# Mutating a minibinder against HmuV

The target is the hemin import ATP-binding protein HmuV from Corynebacterium.

Target sequence: MAARNWVRKRRPVGAMESGAVAPQQGQACSQTPAAVAGSPSLAAAGVESDAGVSSLDAPAVLEVSDLAVAVGPAKRRRIIVQDVSFHLSPGEVVGLIGPNGAGKSTLLAALSGDIAPAAGAIRYGGRPLAGLSDRLAAQHRAVMLQDTSVAFSYTVEDVVRMGRSAWPNEPAGDDSIVHEALRQVELLDYRDRDIATLSGGERARCAFARVIAQDTRLLLLDEPTAAMDIGHSEKTMALVRSLAAQGKAVLIVMHDLAAAARHCDRLILLAEHTVKAIGSPQTVCTAEHLSAAYQWPVAVHEHAGDIVIRPQQAPAPPVGG

Starting binder sequence: MSEYEKALKELEEELQEALDSGIITEEEFRKFLRAFKRHFRYNHPDPEFMLEKFREDLEKMRR

Computed backbone of the complex, before any changes:
């Protein structure tokens, strides 16, 4: 079967550098420097500074410093995001929110290594991303793209098993990891199905299972539940929280503001090419921040412990104006 | 030349042949190439396995 050939072929010649790549989460968490780092305050704009890592905090899994990302040919390069600084700690689920066109997918592409920064730096567990080989980067972070369409003929198992490719070949261990990932997303019975026969929601669950199987410290997820019904969406977010509880750091792009506020420990509001607010859902999801970012009056209040976010109806046109 | 670089070169040649034959468009050419590069970057799979899967997809398009 293709899966057995796949596993054997992914280790053709001694690519055994992975042993140094899997940073010990406990070691990274215990090595926080004693000095509390301060940065220029974003708190005045409702943004909590991520540069303020204290001696009591776990070391960052992802650090982003003064990042700018541009796209396009040299004559017409456009800055998509700039002055972006934040970090992710072990155990955090951080939501990236903002209007369409704010640059969320471009930012995610830079964080994953798909686009080189125009300025600034990105670090995975203290290591510069710019210096990592593709294999080493794949051992540090897993990426789930919004577009789960497939250009290749894969079974569900083929897709999930690809999460193991960057690691040394361990057939029995890899089989167990792949099986458990399929079980967690409820796709065990589908393992031999061609990915092209799946619904969008099933493809998204398959892509998420691959992320689980990749077993990295950093997860970068682009709208992982957008194609799912409410039941599978909630199960998927529960899995995300479970992965974070194991010490992983998760950055997740979400369009559903209420779901982001409910499931994430912190939010990053991206608008007008930069971070407009960062911090707890309560500090980020304010009427002021959301109305400005989405260019529409938005009301925010709490009901039964949940943040409720409502776009307002347009006012009637003025009379005689 | 690494195994990845060899596979990428083979992919580009086969995509060019498909483009010249009218089987794919220029946009499809770029999408397949980007998909191959991204798949490798994110998952680091065996390049020959990726080529085999690509060839299967290309055959489906020739129908």
């Amino acid at each position: 079967m293709a899966a057995r050939n796949w596993v054997r072929k992914r280790r053709p010649v001694g690519a055994m550098e992975s042993g140094a790549v899997a940073p010990q989460q406990g070691q990274a968490c215990s090595q926080t420097p004693a000095a509390v780092a301060g940065s220029p305050s974003l708190a005045a704009a409702g943004v909590e500074s991520d540069a303020g890592v204290s001696s009591l905090d776990a070391p960052a899994v992802l650090e982003v410093s003064d990042l700018a990302v541009a796209v396009g040919p040299a004559k017409r390069r456009r800055i998509i995001v700039q002055d972006v600084s934040f970090h992710l700690s072990p155990g955090e689920v951080v939501g990236l929110i903002g209007p369409n066109g704010a640059g969320k997918s471009t930012l995610l592409a830079a964080l994953s290594g798909d686009i080189a920064p125009a300025a600034g730096a990105i670090r995975y567990g203290g290591r510069p991303l710019a210096g990592l080989s593709d294999r080493l980067a794949a051992q540090h972070r897993a990426v789930m793209l919004q577009d789960t369409s497939v250009a290749f003929s894969y079974t569900v198992e083929d897709v999930v098993r690809m999460g193991r490719s960057a690691w040394p070949n361990e057939p029995a261990g890899d089989d167990s990891i792949v099986h458990e990932a399929l079980r967690q997303v409820e796709l065990l019975d589908y393992r031999d199905r061609d990915i092209a026969t799946l619904s969008g929601g099933e493809r998204a669950r398959c892509a998420f299972a691959r992320v689980i199987a990749q077993d990295t410290r950093l997860l970068l997820l682009d709208e992982p539940t957008a194609a799912m019904d409410i039941g599978h969406s909630e199960k998927t977010m529960a899995l995300v929280r479970s992965l974070a509880a194991q010490g992983k750091a998760v950055l997740i792009v979400m369009h559903d503001l209420a779901a982001a506020a409910r499931h994430c420990d912190r939010l990053i509001l991206l608008a007008e090419h930069t971070v407009k607010a960062i911090g707890s859902p309560q500090t980020v999801c304010t009427a002021e921040h959301l109305s400005a970012a989405y260019q529409w009056p938005v009301a925010v209040h709490e009901h039964a412990g949940d943040i409720v976010i409502r776009p307002q109806q347009a006012p009637a046109p003025p009379v005689g104006g | 030349m690494s195994e990845y670089e060899k596979a990428l070169k083979e992919l580009e040649e086969e995509l060019q042949e498909a483009l010249d034959s009218g089987i794919i468009t220029e946009e499809e050419f770029r999408k397949f190439l980007r998909a191959f590069k991204r798949h490798f970057r994110y998952n680091h799979p065996d390049p020959e396995f990726m080529l085999e899967k690509f060839r299967e997809d290309l055959e489906k398009m020739r129908r």

All structures and binding outcomes here are computed predictions, and none has been tested in an experiment.

## F to M at position 36, H to F at position 44, D to N at position 57

Q: Are these binder mutations likely to hurt the interaction?

A: Yes, they likely hurt it, so the starting design remains the current lead. There, F36 in helix 2 and D57 in helix 3 touch target F152, D57 hydrogen-bonds to target F152 and S153, and loop residue H44 meets target D134, R135 and A166. The mutant cannot be placed reliably, and no single mutation can be blamed.

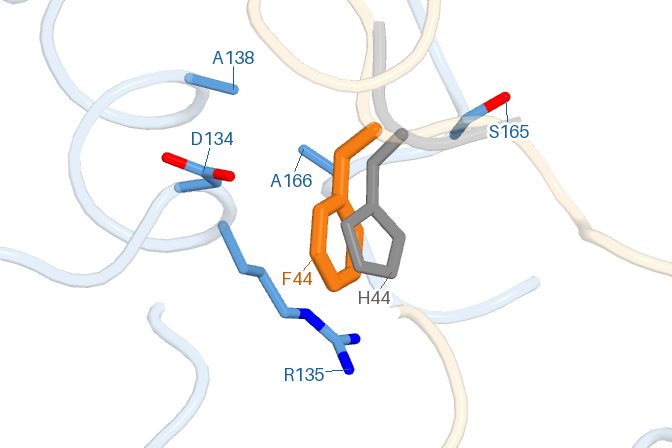
H to F at position 44 near target D134, R135 and A166, with the old side chain gray, the new one orange and target residues blue. Here and below, any dashes link polar atoms that lie close in one sampled model; some don't hold up in repeat predictions, and the text doesn't count them.

## F to A at position 49

Q: Does this mutation reduce the binder's predicted affinity?

A: Yes, it reduces it. In the current lead, F49 in helix 3 rests against target W6 and Y154. Alanine probably cannot replace that aromatic contact, though the mutant's placement is uncertain.

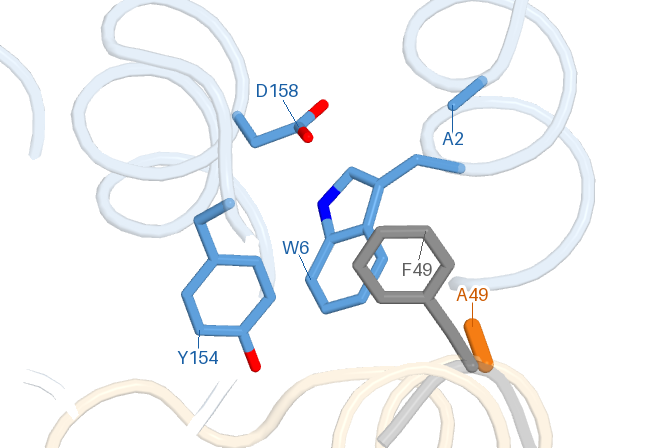
F to A at position 49, overlaid on the earlier pose, near target W6 and Y154.

## F to L at position 32, K to R at position 53, E to W at position 56

Q: How do these mutations affect the favorability of binding?

A: It is predicted to go down. In the current lead, F32 in helix 2 touches target A151, and E56 in helix 3 grazes target S153. Binder K53 lies along target F152, S153 and Y154 and forms a salt bridge with D158. Arginine keeps the charge but may fit less well; without a dependable pose, the cause stays open.

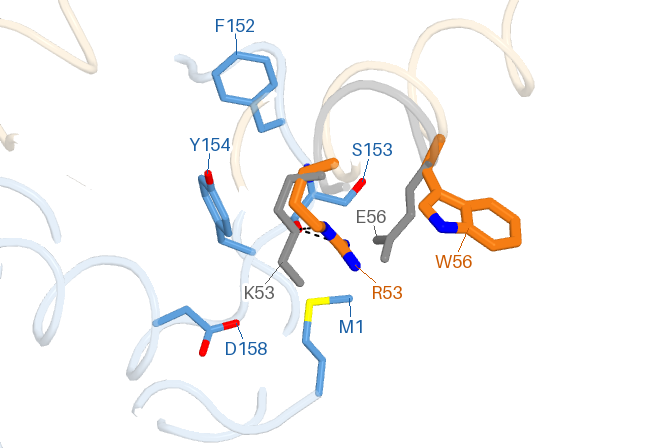
K to R at position 53 and E to W at position 56, near target S153, Y154 and D158.

## F to S at position 54

Q: After this mutation, does binding go down?

A: Yes, it is expected to go down. Binder F54, in helix 3, sits against target F152. No trustworthy pose emerges, but small, polar serine would plausibly cover that ring poorly.

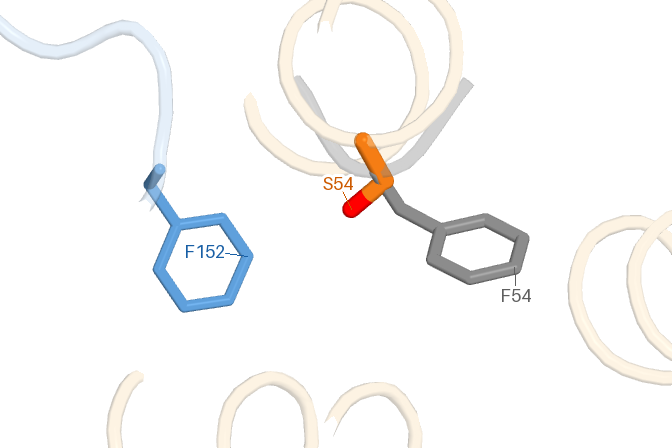
F to S at position 54 beside target F152.

## D to G at position 46, F to L at position 54, E to S at position 56

Q: Does this mutant bind more tightly than the current lead?

A: No, it is predicted to bind less tightly. The binder's original loop residue D46 touches target K9, while F54 meets target F152 and E56 brushes target S153. The mutant's binding position is unresolved, and the three effects cannot be separated.

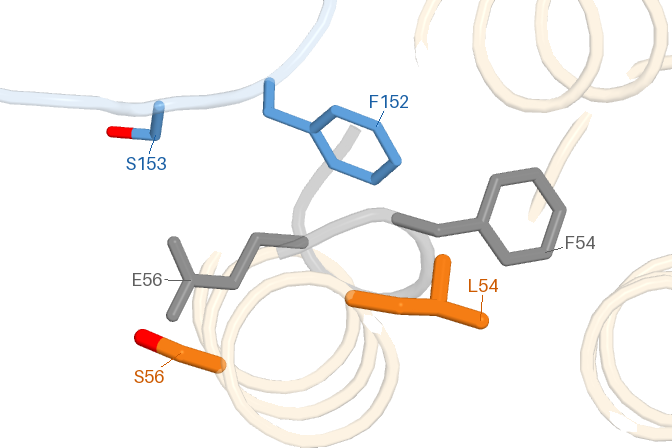
F to L at position 54 and E to S at position 56, near target F152 and S153.

## H to I at position 39

Q: Suppose this mutation were present. Would the design become a poorer binder?

A: No, a better one by prediction, and it becomes the current lead. In helix 2, H39 touches target M162, whereas I39 meets target F152, as binder F32 now does too. Binder N43 trades its hydrogen bond to target R210 for one to Q214, and binder F49 leaves target Y154. More nonpolar cover around target F152 may explain the gain.

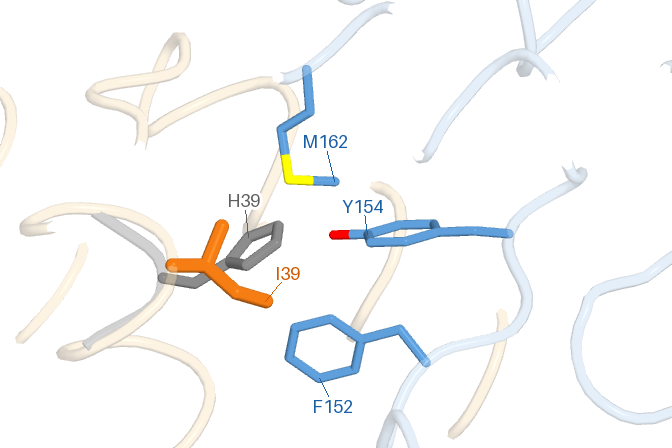
H to I at position 39 near target F152, Y154 and M162.

## K to V at position 53

Q: Is this mutation likely to hurt the interaction?

A: Yes, it likely hurts it, so lysine stays. Valine touches target F152 and Y154 but lacks lysine's hydrogen bond to the target S153 backbone. The binder also shifts, and its F32 loses target A151 and F152, suggesting that lysine helps hold it in position.

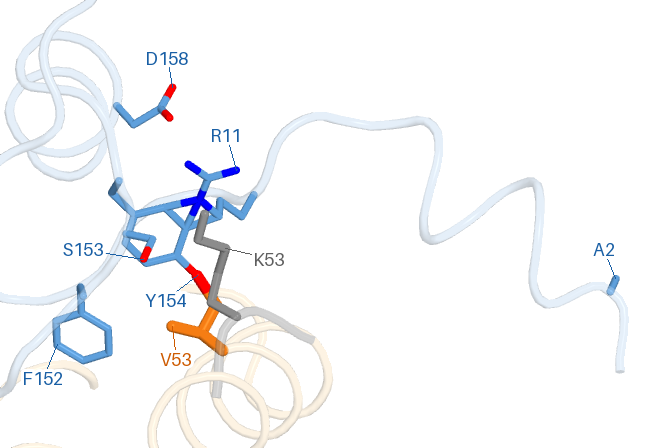
K to V at position 53 near target F152, S153, Y154 and D158.

## R to M at position 41, F to W at position 54, K to F at position 60

Q: Do these mutations reduce affinity for the target?

A: Yes, predicted affinity falls sharply. In the current lead, R41 in helix 2 forms salt bridges with target D114 and D134, F54 touches target F152, and K60 in helix 3 skims target S153. Lost charge pairing or added bulk could be responsible, but the mutant gives no reliable pose to check.

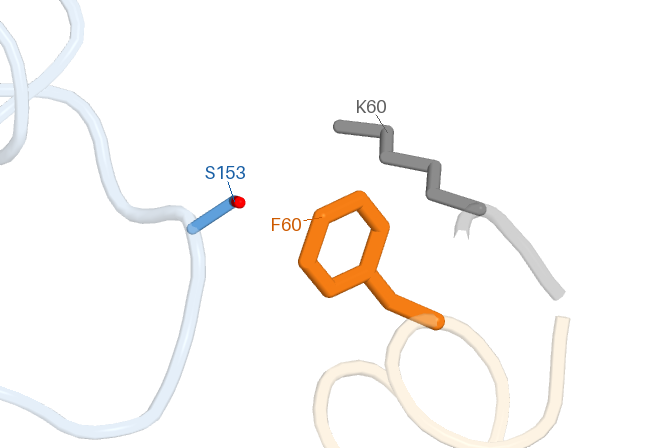
K to F at position 60, overlaid on the earlier pose, beside target S153.

## Y to H at position 42

Q: How does this mutation affect the favorability of binding?

A: It is computed to go up, making this mutant the current lead. Near the end of helix 2, histidine keeps tyrosine's hydrogen bond to target D114, its contacts with V143 and L145, and its backbone hydrogen bond to Q214. Contact with target S112 disappears, while binder P45 gains target M162. The smaller polar ring may let the neighboring loop settle closer.

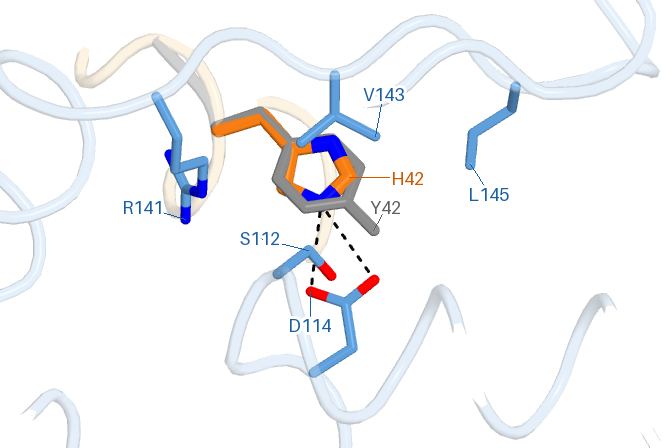
Y to H at position 42 near target S112, D114, V143 and L145.

## R to W at position 38, N to I at position 43, K to I at position 53

Q: After these mutations, does binding go down?

A: Yes, modeled binding drops a long way. In the current lead's helix 2, R38 touches target L145 and N43 hydrogen-bonds to target Q214; in helix 3, K53 pairs with target D158. Isoleucine side chains can make neither polar interaction, a possible cause, although the mutant has no settled pose.

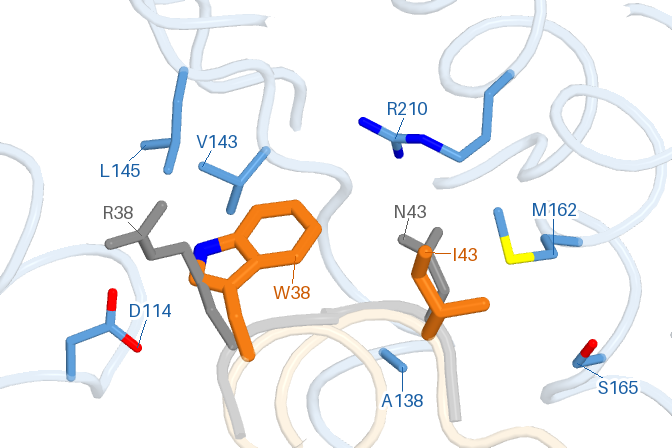
R to W at position 38 and N to I at position 43, near target L145, M162 and R210.

## K to A at position 31, F to Y at position 32, D to A at position 57

Q: Does this mutant bind more tightly than the current lead?

A: Yes, it is predicted to bind more tightly, and all three mutations carry forward. Position 31, in helix 2, has no lasting target contact either way. Binder Y32 keeps target A151 but loses F152, while binder A57 still touches target F152 but gives up aspartate's hydrogen bonds. Elsewhere, binder F49 gains target D158, and binder K53 forms a backbone-to-backbone hydrogen bond with target S153. These mixed changes do not clearly explain the gain.

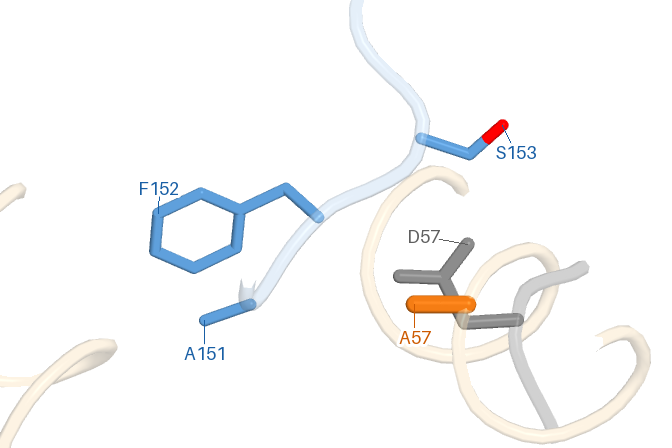
D to A at position 57 near target A151, F152 and S153.

## A to Q at position 35

Q: Suppose this mutation were present. Would the design become a poorer binder?

A: No, it is expected to be about as good, and the current lead stands. In helix 2, alanine touches target F152; glutamine instead meets target V150 and hydrogen-bonds to the S149 backbone. Binder F49 loses target D158, so gains and losses may cancel.

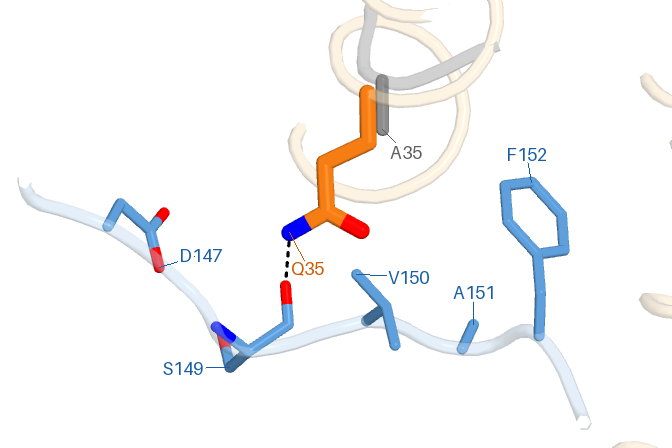
A to Q at position 35 near target S149, V150 and F152.

## N to T at position 43

Q: Is this mutation likely to hurt the interaction?

A: No, it probably stays about the same, and asparagine is kept. Both residues touch target M162 and make a backbone hydrogen bond with target A166. Threonine loses the hydrogen bond to target Q214 but touches R210. New contacts from binder H42 to target R141 and binder K53 to target F152 may also compensate.

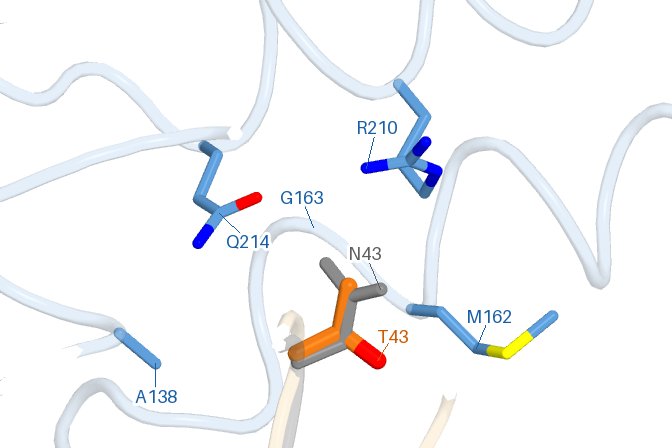
N to T at position 43 near target M162, R210 and Q214.

## A to Q at position 35, P to Q at position 45, F to L at position 54

Q: Do these mutations reduce affinity for the target?

A: No, they raise predicted affinity, and this mutant becomes the current lead. Binder Q35 leaves target F152 and hydrogen-bonds to the backbone of S149 and A151. In the loop, Q45 keeps proline's contact with target M162 and adds a hydrogen bond to Y154. Binder L54 still meets target F152, which gains binder L11 and K53 but loses A57.

Glutamine at 35 is neutral alone, so the gain presumably needs at least one of its companions. Leucine at 54 also appears in an earlier, poorer mutant, a reminder that a group's outcome is no verdict on each member.

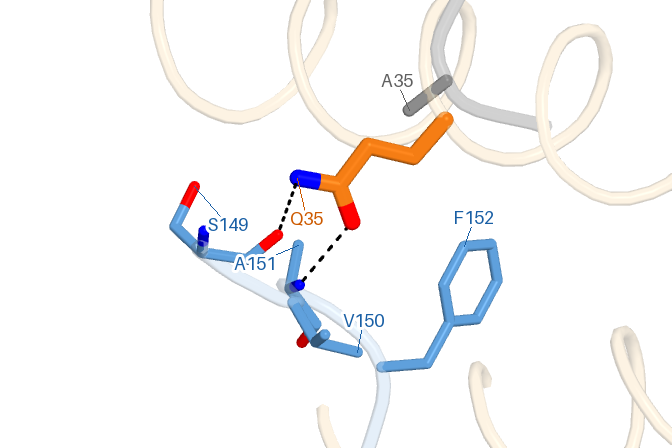
A to Q at position 35 near target S149, V150, A151 and F152.

## Q to T at position 45, E to K at position 56, R to Q at position 63

Q: How do these mutations affect the favorability of binding?

A: It is predicted to go down, so none is kept. Binder T45 loses the hydrogen bond to target Y154 and scarcely reaches M162 and S165. Binder K56 contacts target S153 more fully, while terminal position 63 has no steady contact either way. Target F152 regains binder A57 but loses L11 and I39, and binder Y32 loses a hydrogen bond to target A151. The shorter side chain at 45 is a plausible cause, though it is not tried alone.

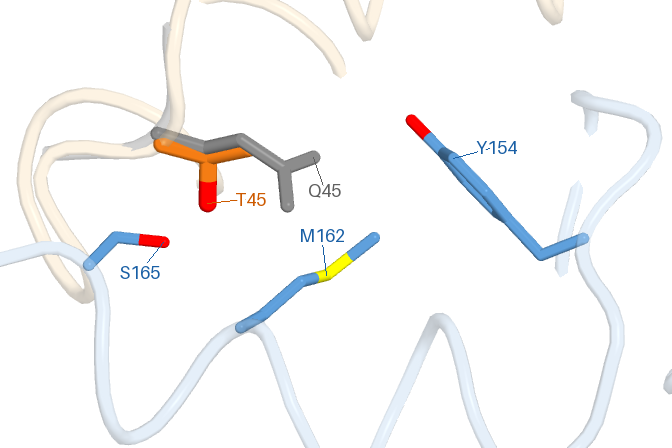
Q to T at position 45 near target Y154, M162 and S165.

## The resulting design

The best design is the mutant that adds Q35, Q45 and L54 to the inherited A31, Y32, I39, H42 and A57. It is predicted to bind far better than the start, with a confidently modeled interface.

Final binder sequence: MSEYEKALKELEEELQEALDSGIITEEEFRAYLRQFKRIFRHNHQDPEFMLEKLREALEKMRR

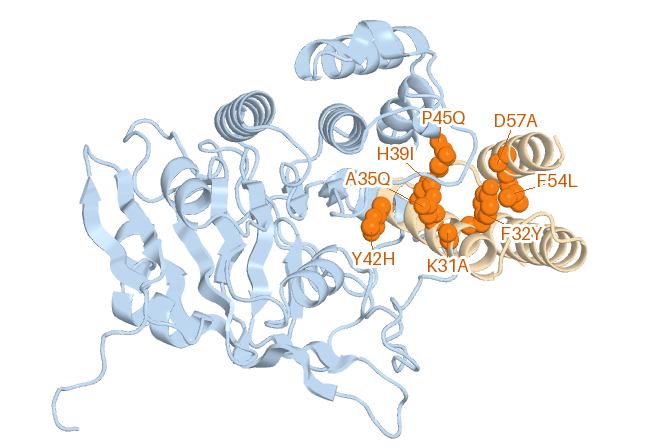
The whole final complex, with the target pale blue, the binder pale orange and side chains that differ from the start as orange spheres.

## What this target wants from a binder

The predictions favor nonpolar and aromatic side chains around target F152, supplied by binder L11, Y32, F36, I39 and L54. Beside them, they favor lysine at 53, which lies along target Y154 and pairs with D158.

Around target D114, the favored design has a positive charge at binder position 41 and a compact, hydrogen-bonding histidine at 42. Position 43 accepts asparagine or threonine. Glutamines at 35 and 45 reach the target's backbone and Y154 respectively, though their predicted benefit appears only in a combined mutant.

The predictions argue against alanine at 49, valine at 53 and serine at 54. The largest predicted losses come from replacing several charged or polar interface residues with hydrophobic ones at once, so the models favor covering target F152 while keeping the polar contacts at binder positions 41, 43 and 53.